# A nanobody against an archaeal VapC toxin

The surface this nanobody covered was mostly helical, with a band of aromatic side chains beside a short acidic loop. It belongs to an archaeal VapC family toxin from a type II toxin-antitoxin system. All structures and binding outcomes here were predicted computationally, and none was measured.

Target: MRPRVFLDSNVFIYAFEDGDSNSRIIIDMLTAGEIEAVVSERVIREVMNYFRTVYGRDHSAFYRDYLLQSCAVVYSRDLRRTMASLRGAVKDKDLEQLAAARALSLRYLVSLDRHFEGFGEYITPRDFVGTLGLRPRQSDY

Starting nanobody: QVQLQESGGGLVQAGGSLRLSCAVSGISLDNLLMYWYRQAPGKQRELVAIILSPFFGIYADSAKGRFTISRDNTKNTVYLQMDNLKPEDTAVYYCNARRRRKMYWGQGTQVTVSS

Computed backbone of the complex, before any changes:
Amino acid sequence: MRPRVFLDSNVFIYAFEDGDSNSRIIIDMLTAGEIEAVVSERVIREVMNYFRTVYGRDHSAFYRDYLLQSCAVVYSRDLRRTMASLRGAVKDKDLEQLAAARALSLRYLVSLDRHFEGFGEYITPRDFVGTLGLRPRQSDY
Amino acid sequence: QVQLQESGGGLVQAGGSLRLSCAVSGISLDNLLMYWYRQAPGKQRELVAIILSPFFGIYADSAKGRFTISRDNTKNTVYLQMDNLKPEDTAVYYCNARRRRKMYWGQGTQVTVSS
Repeated sequence: MRPRVFLDSNVFIYAFEDGDSNSRIIIDMLTAGEIEAVVSERVIREVMNYFRTVYGRDHSAFYRDYLLQSCAVVYSRDLRRTMASLRGAVKDKDLEQLAAARALSLRYLVSLDRHFEGFGEYITPRDFVGTLGLRPRQSDY
Repeated sequence: QVQLQESGGGLVQAGGSLRLSCAVSGISLDNLLMYWYRQAPGKQRELVAIILSPFFGIYADSAKGRFTISRDNTKNTVYLQMDNLKPEDTAVYYCNARRRRKMYWGQGTQVTVSS
């Protein structure tokens, strides 16, 4: 069975900005159907906002389409109970991501945001590439 | 020095096909994000397609189902196959490459679709 993982917004952003990144290896695996990705509504909004701000609406629309085609989306209305149980343990901006991983019993939440370091699901892109049996790039990203 | 050279443009009747090429020198495609843009007379340059892997691209709504982006790493070249062309596809087509914060542009190739 393919690994099923939560991917944070910064994984997509680095993958699309840096072809040499570990995040790019992960996104290439997702595109090839070798892993399954779960994202929250917040991840989609953050990726869209980044590309709209930096490159414009055309880029934002393209990357939104990629996420919707390639990922399973967990909606915040389906996470309310899990988010309530996590309130106070994480920043409000990170609640949705961690709640999605917990609600779906995902082993990994892949992120470059060290605010997640205290949670057992947290893994960097570099370390996640290693768990797939692949050679990580020198970059942490 | 990184250089991008588009080719394959021309005059074609509506419903016809063209294949555009973007030959890249000075850097490997493996390190680049590659894009096709177009600019019609009197309009702003618009993004047409992005290639994410050798077999996966994302397209503007106006291009979906008609255009296919691909790449050949042995020739260090990106392609845009354009089928079922319409007069509104008439534009100068540009390839664009990006690595981190550096962007590289080709000089463009003219596509003219007659009705």

Residues are numbered sequentially along each chain, with no antibody numbering scheme. At the start, the binder's CDR2 and nearby framework lay over target F16, F62, Y63 and Y66, while CDR3 arginines paired with target E17, D18 and D20. Each mutant was made from the current lead, initially the starting nanobody, and compared with it.

## The aromatic band and the acidic loop

For L52E/Y59I, the predicted outcome was a loss of affinity, and the starting design stayed. In CDR2, L52 had rested against target F16 and Y66, its backbone hydrogen-bonded to target R24, whereas binder Y59 only grazed target F62. The mutant could not be placed reliably, so its contacts are unknown. A carboxylate among aromatic rings is a plausible cost, though the replacements were not separated.

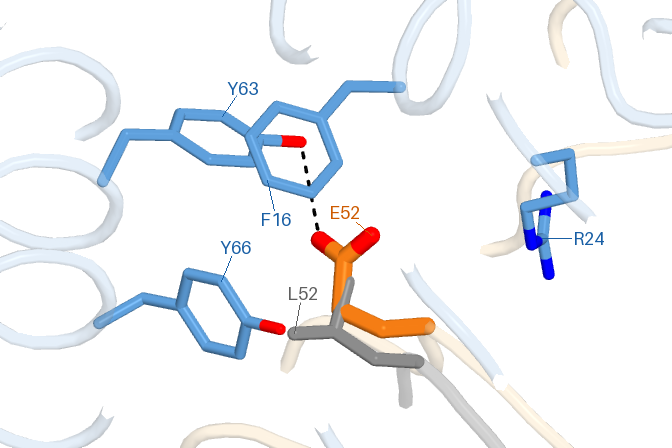
L52E near target F16, R24, Y63 and Y66, with the old side chain gray, the new one orange and target residues blue. Only one of the repeated predictions is pictured each time, with dashes for its possible hydrogen bonds; only those that persist from model to model count as bonds in the text.

The computed verdict on N31S/R98Q was improved binding, making it the current lead. In CDR3, Q98 gave up the arginine's salt bridge to target E17 and hydrogen bond to target Y55, but still leaned on that ring, now joined by binder M103. Binder L33 reached target Y63, and S31 in CDR1 brushed target G19 and D20. The salt bridge was evidently dispensable.

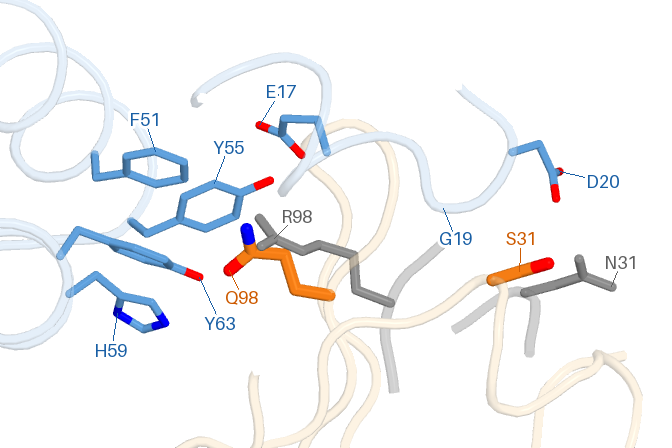
R98Q and N31S with target E17, G19, D20, Y55, H59 and Y63.

With D30E/I50F/F55V/R101P, the binder was predicted to bind far less readily, and the mutant was dropped. No trustworthy complex emerged. In the lead, I50 had met target F62, while R101 hydrogen-bonded to target E17, Y50 and Y55. Proline lacks a backbone NH and may have disrupted CDR3, or phenylalanine may have crowded target F62, but neither was tested alone.

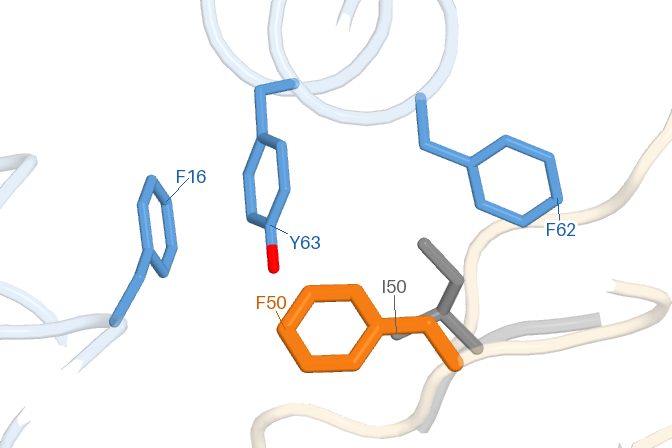
I50F beside target F16, F62 and Y63.

Modelled binding was enhanced by L33R/R100L, and both replacements were carried forward. Binder R33 kept the contact with target F16 but lost Y63. L100 preserved the main-chain hydrogen bond with target E17 and lay against D18, whose salt bridge passed from binder R100 to R99. One arginine in this stretch may have been enough to satisfy the acidic loop.

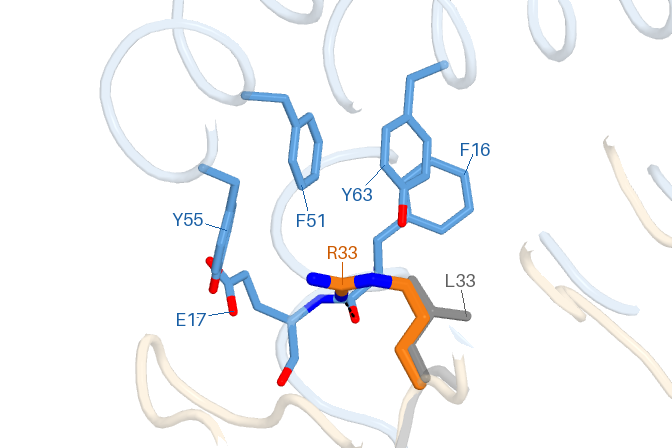
L33R with target F16, E17, F51, Y55 and Y63.

The expected effect of F56V on engagement was an improvement, and it became the current lead. This CDR2 phenylalanine had spanned target T31 and Y66, while valine held only T31. Binder L52 lost target F16, but S31 gained a main-chain hydrogen bond with target G19, and Q98 reached target H59. The smaller side chain perhaps let the whole nanobody settle differently.

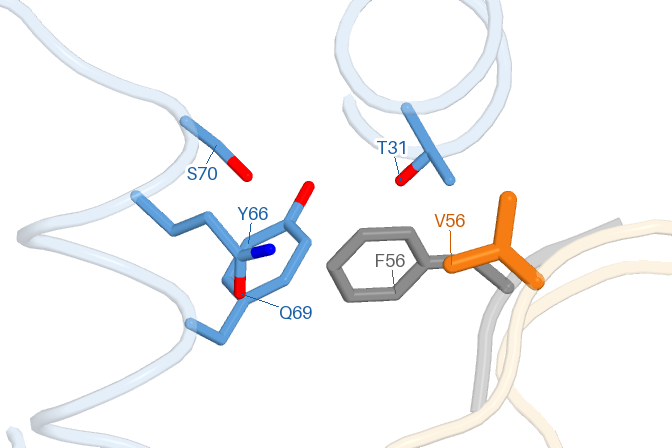
F56V near target T31, Y66, Q69 and S70.

## Contacts of the three CDRs

I58L/L100Y brought a large predicted loss of affinity and was set aside. Binder L58 touched target F62 and Y66 just as isoleucine had. Y100 hydrogen-bonded to target D18 but forfeited the backbone bonds to E17, and the links from binder R101 to target E17 and from S31 to target G19 also disappeared. This suggests that the bulky ring displaced CDR3, although it was not tested by itself.

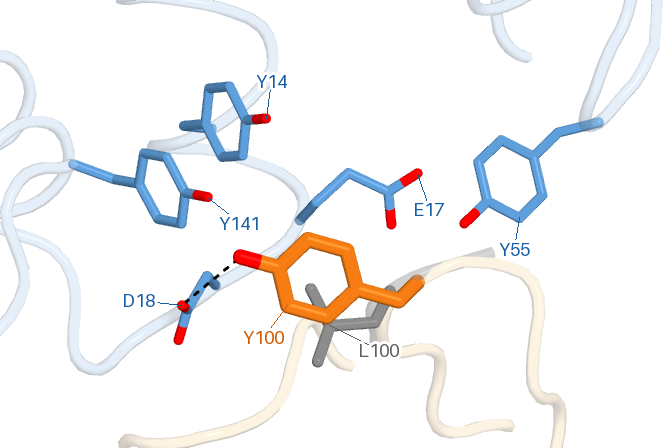
L100Y with target Y14, E17, D18, Y55 and Y141.

For L32W/R33V/I50T/R101I, the computed verdict was essentially unchanged binding, so the lead stood. Binder W32 found no stable partner, V33 merely skimmed the surface, and T50 kept target F62 but lost Y63. I101 lost target Y50 yet retained V54 and the backbone bonds to E17 and Y55. Binder L52 gained target F16 and Y63, so gains and losses may have cancelled.

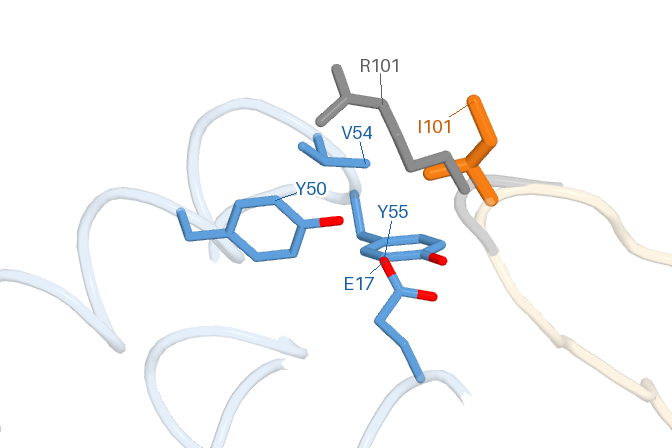
R101I beside target E17, Y50, V54 and Y55.

Carrying D30S/R33G/F55V/I58M, the nanobody was expected to bind more readily, and this became the current lead. Flexible M58 added target Y63 to F62 and Y66, and V55 met target T31 and A32, where phenylalanine had made no lasting contact. G33 removed a positive charge near target R24. S30 lost its backbone bond to that arginine, while binder L52 gained one and traded target Y66 for F16 and R24. Relieved repulsion and better packing could both have contributed.

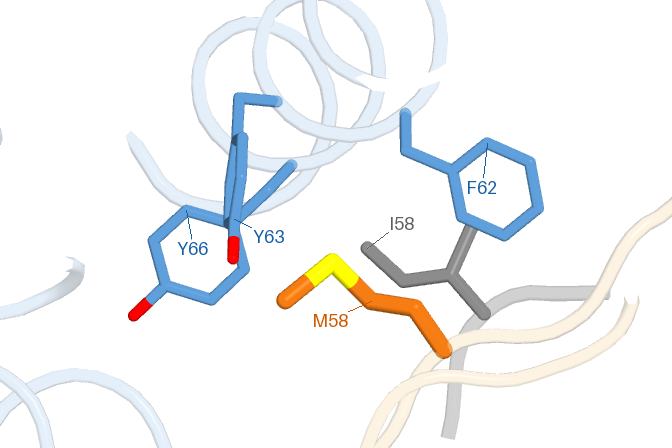
I58M with target F62, Y63 and Y66.

Predicted binding was sharply diminished by L100S, which was discarded. Leucine had nestled against target Y14 and D18. Serine lost both contacts and the main-chain pairing with target E17, keeping only a lesser backbone link to that residue, and binder S31 let go of target G19. Given the tyrosine result too, a medium-sized hydrophobic side chain seemed best suited to hold this stretch in register.

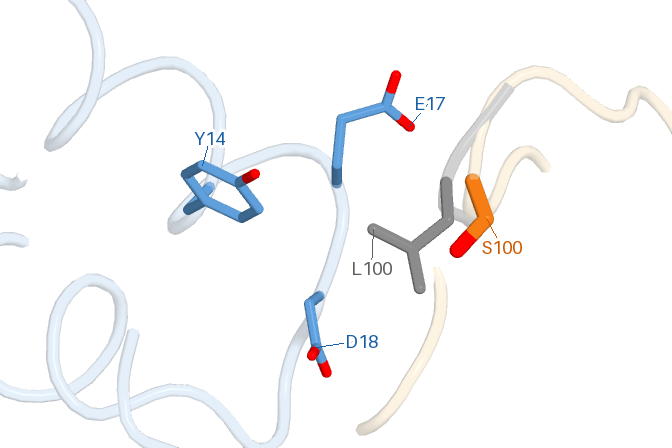
L100S near target Y14, E17 and D18.

## CDR2 and the edge of CDR1

The modelled outcome of L52T/M58I was a large loss, and the lead was retained. T52 scarcely reached target F16 and R24 and lacked leucine's backbone bond to R24, while I58 held only target F62. Binder V55 and V56 also lost contacts with target I27, T31 and A32. The shorter, beta-branched side chains probably left CDR2 poorly seated.

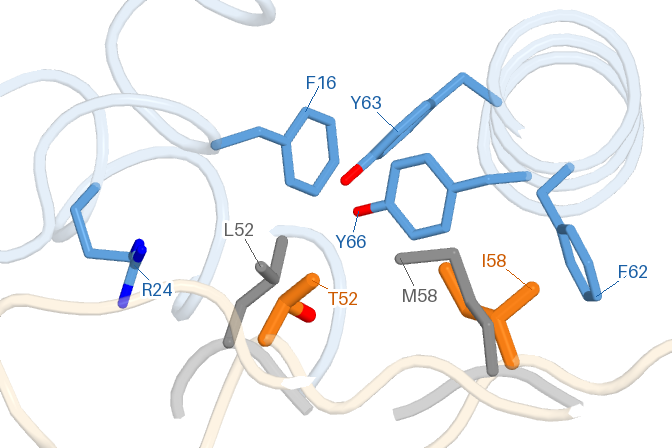
L52T and M58I with target F16, R24, F62, Y63 and Y66.

L32H gave a predicted gain of affinity and was adopted. Histidine, like leucine, only grazed target R24. Elsewhere, binder V55 exchanged target A32 for D28, framework R71 moved away from the like-charged target R24, and Q98 stopped leaning on target H59. The local contacts do not explain the gain.

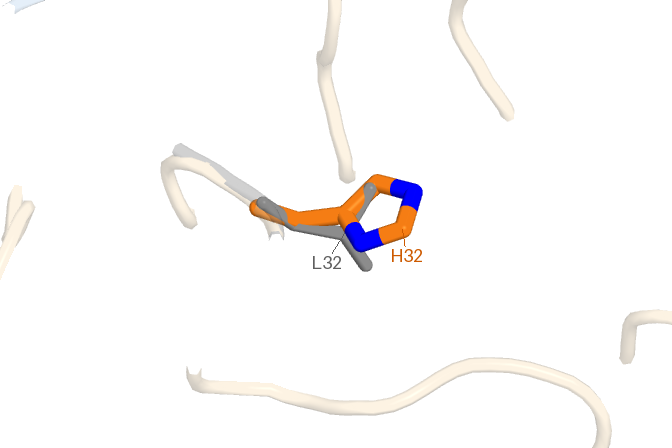
L32H, with no target residue close enough to be drawn.

The computed verdict on L52Y was greatly reduced binding, and leucine stayed. Tyrosine kept target F16 and the backbone bond to R24, even adding a hydrogen bond to target T31. However, binder S53 and V55 lost target D28, and V56 lost target I27. The larger ring apparently pushed the rest of CDR2 off that helix.

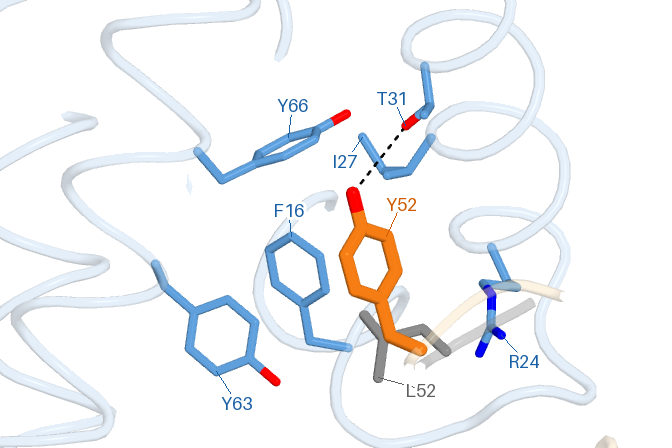
L52Y among target F16, R24, I27, T31, Y63 and Y66.

With H32E, the binder was predicted to bind about as before, and histidine was kept. Glutamate made the same glancing contact with target R24 and formed no salt bridge. This position may simply favor a polar side chain over leucine.

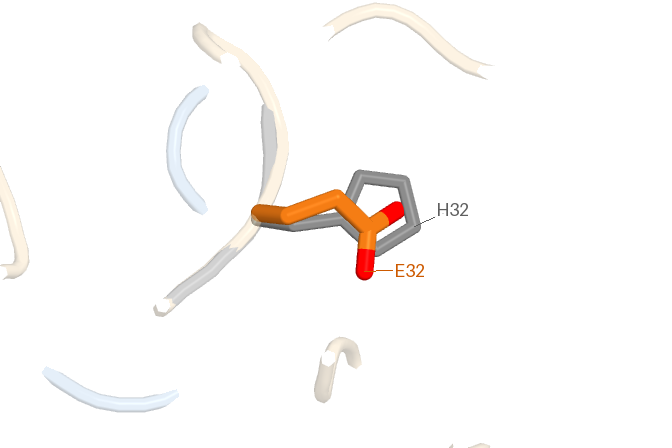
H32E, with no target residue near enough to be shown.

## CDR3 and the flanking loops

Modelled binding was largely unaffected by R101H, so the lead kept its arginine. Histidine preserved the hydrogen bond to target Y50, the contact with V54 and the backbone bond to Y55, while losing the bond to E17 and the packing against Y50. As the isoleucine variant had suggested, the arginine's charge appeared unnecessary here.

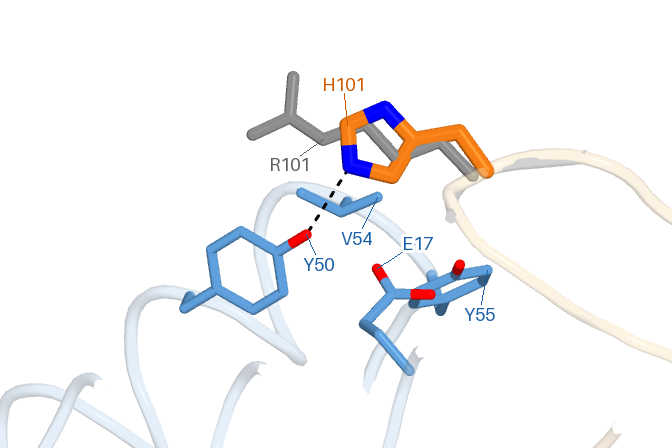
R101H with target E17, Y50, V54 and Y55.

The expected outcome of S31T/L52S was a large loss of engagement, and it was not taken forward. Binder T31 kept the main-chain bond with target G19 but lost serine's bond to D20, and the salt bridge from binder R99 to D20 also broke. S52 retained the backbone bond to target R24 but no longer reached F16. Either replacement could have been responsible, though every mutant lacking L52 had fared worse.

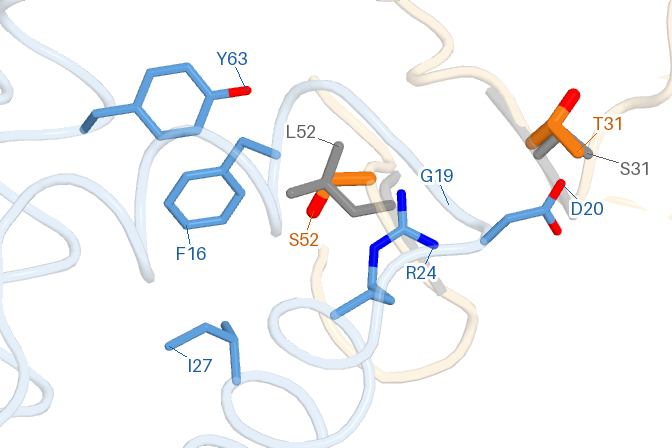
L52S and S31T near target F16, G19, D20, R24, I27 and Y63.

## What this target wants from a binder

The best design overall was the lead that emerged with L32H. It carried D30S/N31S/L32H/L33G/F55V/F56V/I58M/R98Q/R100L, had a confidently modelled interface, and was predicted to bind far better than the starting nanobody.

Final nanobody: QVQLQESGGGLVQAGGSLRLSCAVSGISLSSHGMYWYRQAPGKQRELVAIILSPVVGMYADSAKGRFTISRDNTKNTVYLQMDNLKPEDTAVYYCNAQRLRKMYWGQGTQVTVSS

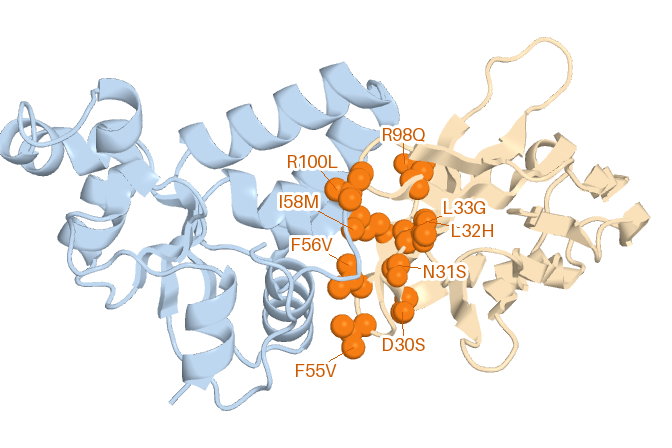
The final complex, with the target pale blue, the binder pale orange and side chains that differ from the start as orange spheres.

On the helical face, the predictions favor moderately sized hydrophobic side chains: leucine at binder position 52 against target F16, valine at 56 against target I27 and T31, and I50 and M58 over target F62, Y63 and Y66. The support for L52 and V56 includes single replacements, whereas M58 arrived in a group.

At the acidic loop, they favor leucine at binder position 100, resting on target Y14 and D18 while its backbone pairs with E17. Binder R99 supplies the charge for target D18 and D20, and S31 hydrogen-bonds to target G19 and D20. Binder position 101 is more permissive, with its backbone bond to target Y55 persisting through arginine, histidine and isoleucine, and position 32 accepts histidine or glutamate.

The predictions disfavor tyrosine or small polar residues at binder positions 52 and 100 and, less certainly, glutamate at 52 and proline at 101. Above all, they argue against gaining a side-chain hydrogen bond at the expense of the surrounding loop's fit.